A binder for this site on the class II flagellar assembly regulator from Rhizobiaceae has to cover a helical surface of leucine, valine and alanine that is interspersed with charged residues. Burying apolar side chains is generally favorable, but taking water away from the neighboring charges is costly unless they find new partners.

Target sequence: MQGSVMQETGSAPERTGMDIVNELIVALVTASNDVETLERQDARRLIEAAIRQIGDLQAQQGVGDDGAATALERVASDLERLTPDALQRELRHGADILRRLQPTIDPEPVLPAHQPDGGDGGNY

Starting nanobody sequence: EVQLVESGGGLVQAGGSLRLSCAASGFRLVYVSVYWYRQAPGKEREWVAAIDLLGTTQYADSVKGRFTISRDNSKNTVYLQMNSLKPEDTAVYYCNVYIFPGGGPGDQYWGQGTQVTVSS

Predicted complex (target, then binder):
């Protein structure tokens, strides 16, 4: 039944699993560019979200953990002690892991940038 | 603790303008997409506008050309500029975010809402 609360409240953009992962990647990169003002609780939330999304993507793909989530779990547990430079590297590392785990967009040879809600952002 | 507080509502005559604010504390809005919704008496809550982390905006058809969503990251605040108001815009307006990982009920936050009343 497609009568969900969000559909009842109008034509809100749908939040797919791919959109959530893309938003998290952008958030991790954004935070990494501003580590001097980034609060540690926000950094923790971002790293923990990355760990969860990595696990979800690995489960969807039927692959085992290759150590990526475990490495980030250590970051989360030691986060208060990281220097800003180390925090920057770990936030970027989380973003890179998520990029590698995203389902490959089946590449039509599509050259120009498509709008984010265009065809190359389809069901992945 | 994460809180969202809407303000800027009030009584305005048709054709008038209001600017709503959604101020966040306990989390930086720069990391999330922000949504505006409204709920008129006796109706279901409906989506109005959204702005994503990159600044891309989207609007419900009923408000396109009249409403503009914007973001001021230095103030941790999102705005909804409402022009050419109509009586049909009368509603309580809410801002909404999903704090990571998103999608679940525990990851969603709403403000208390601000009343907009448009008299004809």
């Amino acid at each position: 039944m497609q009568g969900s609360v969000m559909q009842e409240t109008g034509s809100a953009p749908e939040r797919t699993g791919m959109d959530i992962v893309n938003e998290l990647i952008v958030a991790l990169v954004t935070a990494s560019n501003d580590v001097e003002t980034l609060e540690r609780q926000d950094a923790r939330r971002l790293i923990e979200a990355a760990i969860r999304q990595i696990g979800d993507l690995q489960a969807q793909q039927g692959v085992g953990d290759d150590g990526a989530a475990t490495a980030l779990e250590r970051v989360a547990s030691d986060l208060e002690r990281l220097t800003p430079d180390a925090l920057q590297r770990e936030l970027r590392h989380g973003a890179d892991i998520l990029r590698r785990l995203q389902p490959t967009i089946d590449p039509e040879p599509v050259l120009p940038a498509h709008q984010p809600d265009g065809g190359d952002g389809g069901n992945y | 603790e994460v809180q969202l507080v809407e303000s800027g509502g009030g009584l305005v005559q048709a054709g008038g303008s209001l600017r709503l604010s959604c101020a966040a504390s306990g989390f930086r809005l720069v990391y999330v997409s922000v949504y505006w919704y409204r709920q008129a008496p006796g109706k279901e809550r409906e989506w109005v506008a959204a702005i994503d982390l990159l600044g891309t905006t989207q609007y419900a058809d009923s408000v396109k050309g009249r409403f503009t969503i914007s973001r001021d990251n230095s103030k941790n605040t999102v705005y909804l500029q409402m022009n050419s108001l109509k009586p049909e815009d009368t509603a309580v307006y809410y801002c909404n975010v999903y704090i990571f990982p998103g999608g679940g009920p525990g990851d969603q936050y709403w403000g208390q809402g601000t009343q907009v009343t448009v008299s004809s």

All structures and binding effects here are computed, with none measured at the bench. Numbering is sequential along each chain and follows no antibody scheme.

In the starting model, CDR1 lays Y31 against target A27, A31, L38 and D42, while its S33 and G26 backbone hydrogen-bond to target E23 and R45, respectively. CDR2 brings L53 and L54 to target V26, and framework W47 meets the target loop around P13. In CDR3, F100 covers target L24, L46 and A49, and D107 pairs with target R52.

## Variant 1: F27Y and G102S

Together, F27Y and G102S are predicted to be strongly deleterious. In the starting design, binder F27 rests on target R45 and binder G102 grazes target I20. The variant cannot be placed reliably on the target, so its contacts offer no explanation.

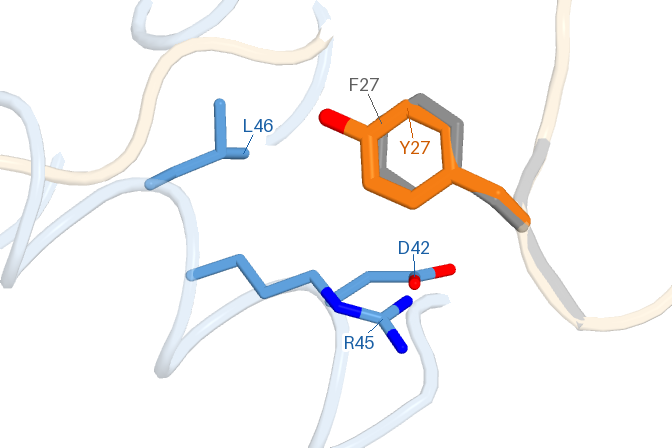
F27Y overlaid on the earlier pose, with the old side chain gray, the new one orange, and target D42, R45 and L46 blue. Dashes in these pictures mark polar contacts in a single prediction; some don't hold up in repeat predictions, and the text doesn't count them.

## Variant 2: V32Y and I99V

With V32Y and I99V, computed binding goes up, and this becomes the current lead. Binder V32 has no stable contact, whereas the tyrosine just reaches target D42, R45 and L46 as the nanobody repositions. Shortening binder residue 99 removes a faint contact with target R45. A ring tipped with a hydroxyl may suit this mixed patch, but neither mutation is tested alone.

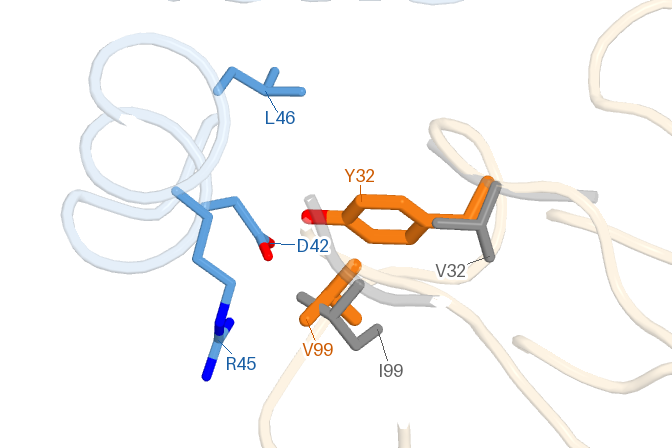
V32Y and I99V beside target D42, R45 and L46.

## Variant 3: G102L

G102L is predicted to be very harmful and is dropped. The glycine has no regular partner, while the leucine leans on target R45 in an altered binding position. Since the added contact brings no benefit, CDR3 may need glycine's small size or backbone freedom here.

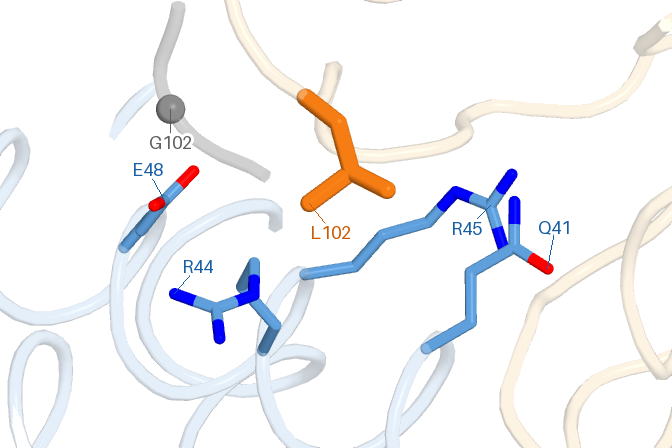
G102L near target Q41, R44, R45 and E48, with the old binder overlaid on the new pose.

## Variant 4: F100Y

F100Y is predicted to be beneficial and joins the current lead. Just before this mutation, binder F100 lies against target A49. The tyrosine instead settles among target E23, L24, A27 and L46 as the complex adjusts. Its ring can still cover apolar residues, and its hydroxyl plausibly makes it a better neighbor for the glutamate, though no hydrogen bond is evident.

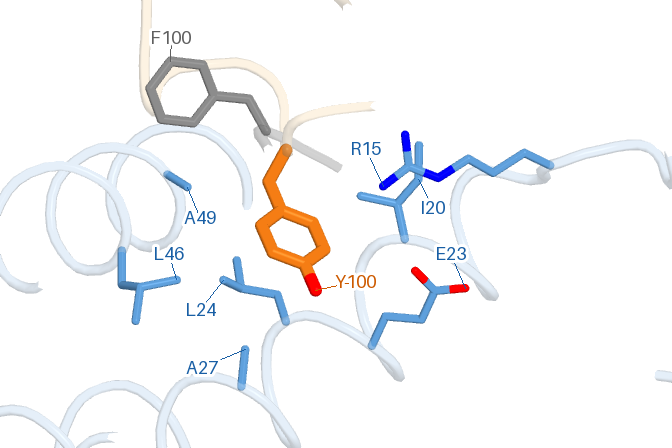
F100Y among target E23, L24, A27, L46 and A49.

## Variant 5: Y98H and Y100L

Combining Y98H with Y100L sends computed binding sharply down, so both tyrosines stay. The histidine loses contact with target R15, and the leucine leaves the patch around target L24 for R45 and A49. The repositioned nanobody gains hydrogen bonds from its Y32 to target D42 and its Y35 to target R15, but these apparently cannot replace what the larger rings provide.

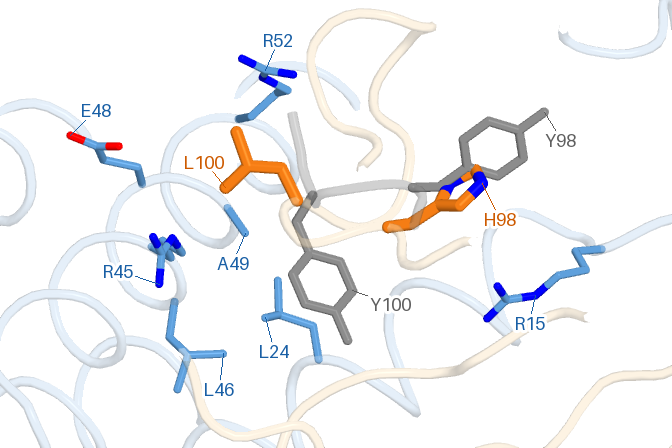
Y98H and Y100L with target R15, L24, R45, L46 and A49.

## Variant 6: S33P and G103D

The pair S33P and G103D is predicted to be highly deleterious and is rejected. Proline lacks the hydroxyl of serine, and the hydrogen bond to target E23 gives way to glancing contacts with target R15 and E23. The aspartate loses glycine's light touch on target R45 and A49, and binder Y100 leaves target A27. Either mutation could be responsible.

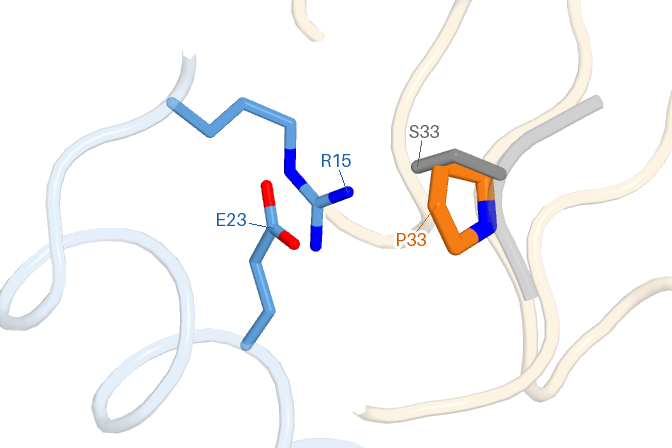
S33P next to target R15 and E23.

## Variant 7: G102L

G102L, now on a lead carrying Y100, again lowers computed binding steeply and is not kept. The glycine skims target E48, A49 and R52, whereas the leucine lies on target R45. The nanobody moves, and its W47 loses a backbone hydrogen bond to target G10. Bulk in this loop seems to disturb the fit well beyond the mutated residue.

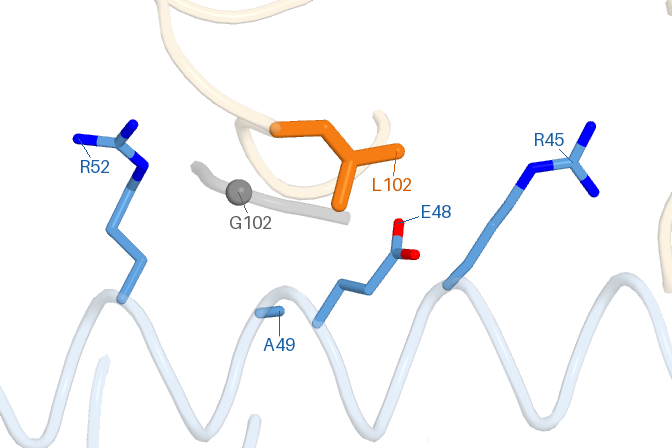
G102L alongside target R45, E48, A49 and R52.

## Variant 8: Y31N and G103N

Y31N with G103N is predicted to be severely harmful, leaving the current lead in place. Binder Y31 spans target A27, T30, A31, L38, D42 and L46, a largely apolar surface that a small polar asparagine would probably cover poorly. Binder G103 only brushes target R45 and A49, but may matter for loop shape. No trustworthy model of the new complex emerges to distinguish these explanations.

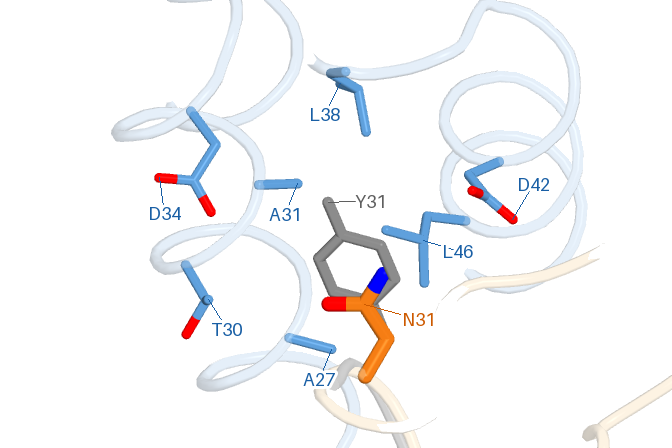
Y31N superimposed on the earlier pose, near target A27, T30, A31, L38, D42 and L46.

## Variant 9: G26E and L54I

After G26E and L54I, computed binding falls a long way, and neither is retained. The backbone at binder position 26 keeps its hydrogen bond to target R45 and adds one to target Q41. However, the isoleucine scarcely reaches target V26, and binder Y100 loses target A27 and L46. The lost apolar contact may outweigh the polar gains.

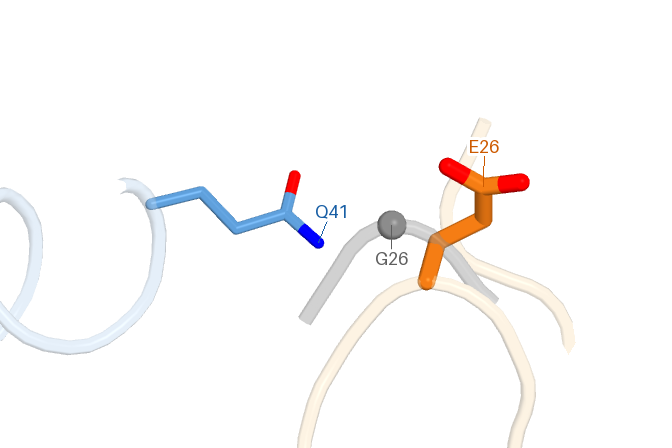
G26E beside target Q41.

## Variant 10: G103D

On its own, G103D is predicted to be strongly deleterious, so the glycine stays. Slight contacts with target R45 and A49 become a slight one with target R52, without a salt bridge. The nanobody also moves and loses the backbone bond between its W47 and target G10. Aspartate may restrict the loop while bringing a charge that finds no firm partner.

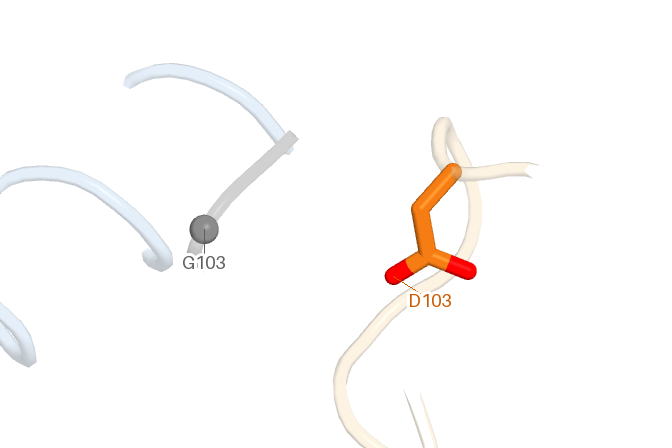
G103D with the old binder overlaid on the new pose and no target residue close enough to draw.

## Variant 11: Y100D and G102A

Y100D plus G102A causes a large drop in computed binding and is discarded. In a rearranged complex, the aspartate contacts target A49 and forms a salt bridge with target R52, while the alanine meets target Q53. The ion pair seems a poor exchange for tyrosine's coverage of target L24, A27 and L46, although losing the glycine could also account for the result.

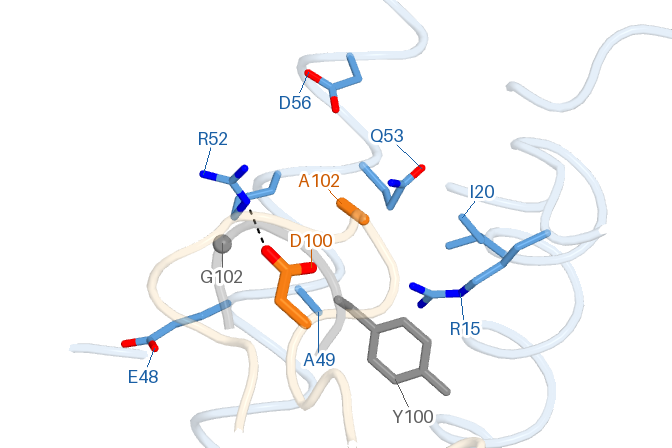
Y100D and G102A near target A49, R52 and Q53.

## Variant 12: G102L and G103D

Introducing G102L and G103D together is predicted to be very harmful, and the current lead stands. The leucine lies against target R44 and R45, and the aspartate finds no lasting partner. As the nanobody moves, its Y100 loses target E23 and A27. Each mutation is already unfavorable alone in the predictions, and neither rescues the other.

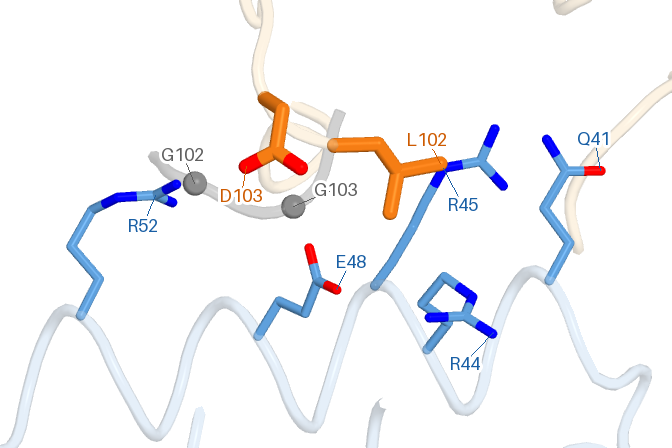
G102L and G103D near target R44, R45 and R52, with the old binder superimposed on the new pose.

## Variant 13: R28S and V30R

R28S and V30R raise computed binding, and both enter the current lead. Binder V30 only grazes target T30, but the long arginine forms a salt bridge with target D34. At binder position 28, packing against target D42 becomes a backbone hydrogen bond. The nanobody resettles, with its Y31 gaining a hydrogen bond to target D34 and losing its packing against target D42. Binder L53 leaves target E23, and binder W47 loses its bond to target G10. Moving the positive charge within reach of target D34 is a plausible source of the gain, though the two mutations cannot be separated.

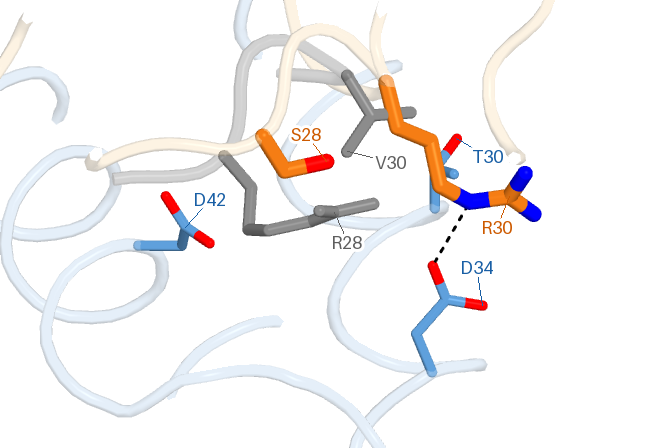
R28S and V30R with target T30, D34 and D42.

## Variant 14: S33Y

S33Y is predicted to be highly deleterious and is not adopted. In the current lead, binder S33 makes only marginal contact with target E23. The tyrosine presses against that glutamate and the nanobody shifts, suggesting that a ring crowds this spot or screens the charge from water.

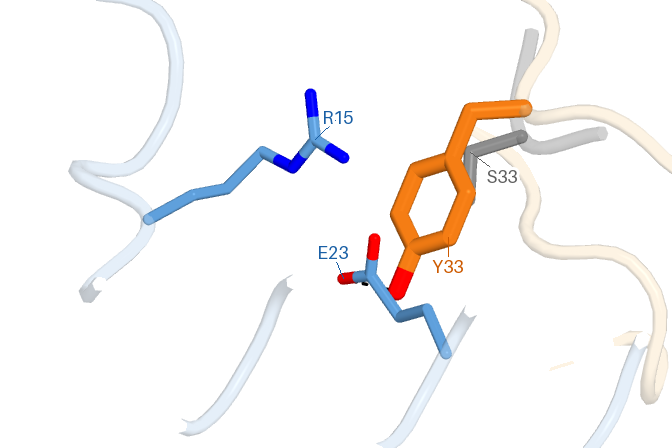
S33Y beside target R15 and E23.

## Variant 15: Y100W and G102D

With Y100W and G102D, computed binding goes down, and the pair is set aside. Binder Y100 by now only brushes target R45 and A49, whereas tryptophan covers target L24, L46 and A49 in a changed pose. The aspartate makes no consistent contact. The loss is smaller than in the other variants that replace G102, so the large ring might offer some compensation, but its own effect is unknown.

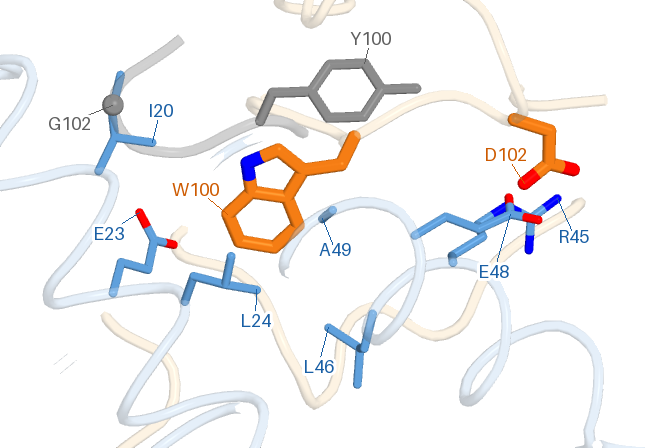
Y100W and G102D near target L24, L46 and A49, with the old binder placed on the new pose.

## Variant 16: F27Y and Y100S

F27Y combined with Y100S is predicted to be severely harmful, and neither is carried forward. Either ring at binder position 27 makes the same faint contacts with target D42 and R45. The serine loses tyrosine's tenuous hold on target R45 and A49, and the nanobody moves. These small contact changes do not explain so large a loss.

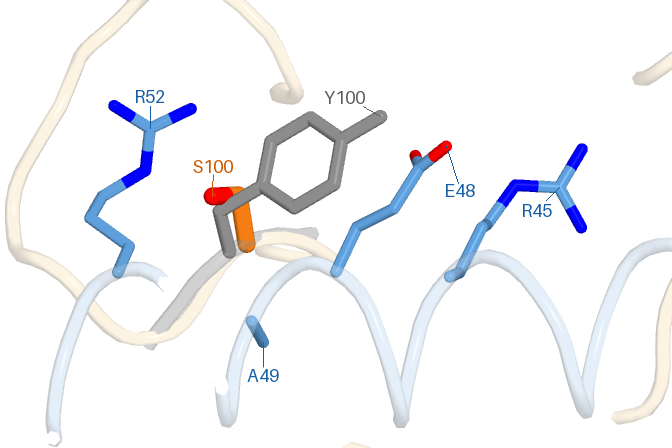
Y100S with target R45, E48, A49 and R52.

## Variant 17: D52A and P101D

D52A with P101D is predicted to be neutral, so the current lead is kept. Binder position 52 gives up its salt bridge to target R15, while the new binder D101 forms one with target R52, replacing proline's light contacts. In the adjusted pose, binder Y100 also gains a backbone hydrogen bond to target Q53. The gains and losses may roughly cancel.

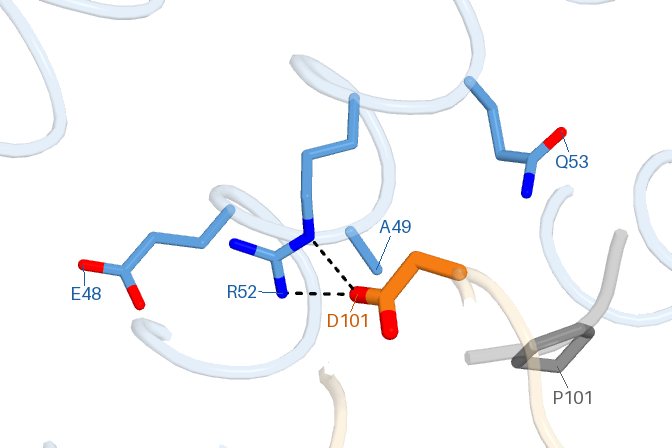
P101D near target E48, A49, R52 and Q53, with the old binder overlaid on the new pose.

## Variant 18: S33P and P101G

S33P and P101G lower computed binding and are left out. Binder P33 skims target R15 and E23, and binder position 101 trades weak contacts with target I20, A49 and Q53 for a weak one with target R52. The nanobody shifts, but the contacts say little about the loss. Stiffening CDR1 or loosening CDR3 could each contribute.

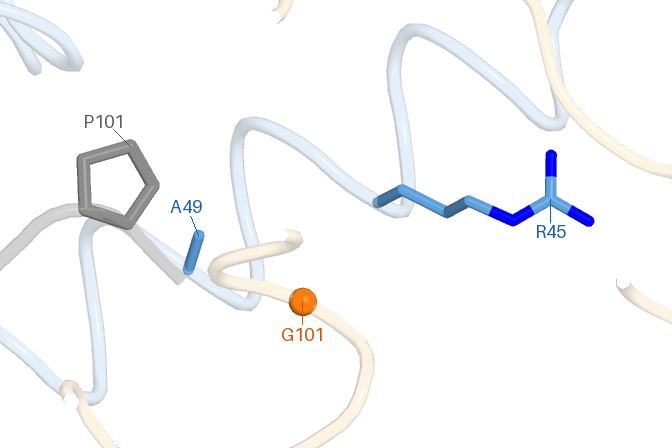
P101G near target R45 and A49, with the old binder superimposed on the new pose.

## What this target wants

The best design overall is variant 13, which carries R28S, V30R, V32Y, I99V and F100Y. Its predicted binding is far better than that of the starting nanobody, and its interface is modelled with confidence.

Final sequence: EVQLVESGGGLVQAGGSLRLSCAASGFSLRYYSVYWYRQAPGKEREWVAAIDLLGTTQYADSVKGRFTISRDNSKNTVYLQMNSLKPEDTAVYYCNVYVYPGGGPGDQYWGQGTQVTVSS

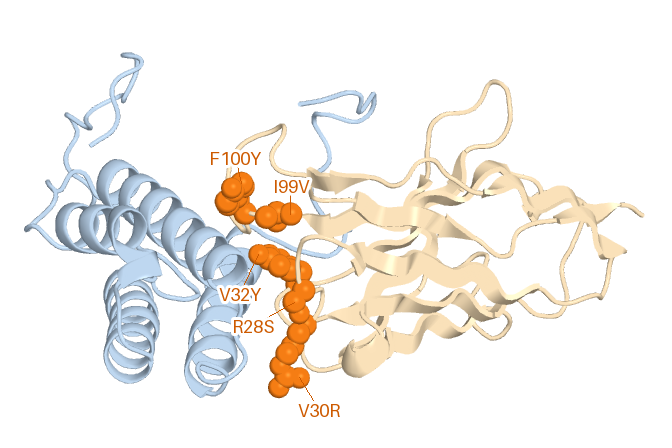
The whole final complex, with the target pale blue, the binder pale orange and the side chains that differ from the start as orange spheres.

The predictions favor an interface carried mainly by CDR1 and CDR2, with apolar contacts accompanied by matched charges. Binder Y31 supplies a ring for target T30, A31, L38 and L46 and hydrogen-bonds to target D34, which also pairs with an arginine at binder position 30. Backbone hydrogen bonds link binder G26 to target Q41 and R45, and binder S28 to target D42. Leucines at binder positions 53 and 54 cover target V26 and A27, binder D52 pairs with target R15, and the aromatic binder residues Y35 and W47 meet the target loop at A12 and P13.

Elsewhere on the binder, the predictions favor a small serine at 33, tyrosine at 32 together with valine at 99, and glycines at 102 and 103. They also favor tyrosine at 100, even though its final contacts are slight. The clearest things to avoid are S33Y, G102L and G103D, each predicted to be very harmful alone. Proline at 33 and nonaromatic residues at 31 or 100 also look unfavorable, though they appear only alongside other mutations.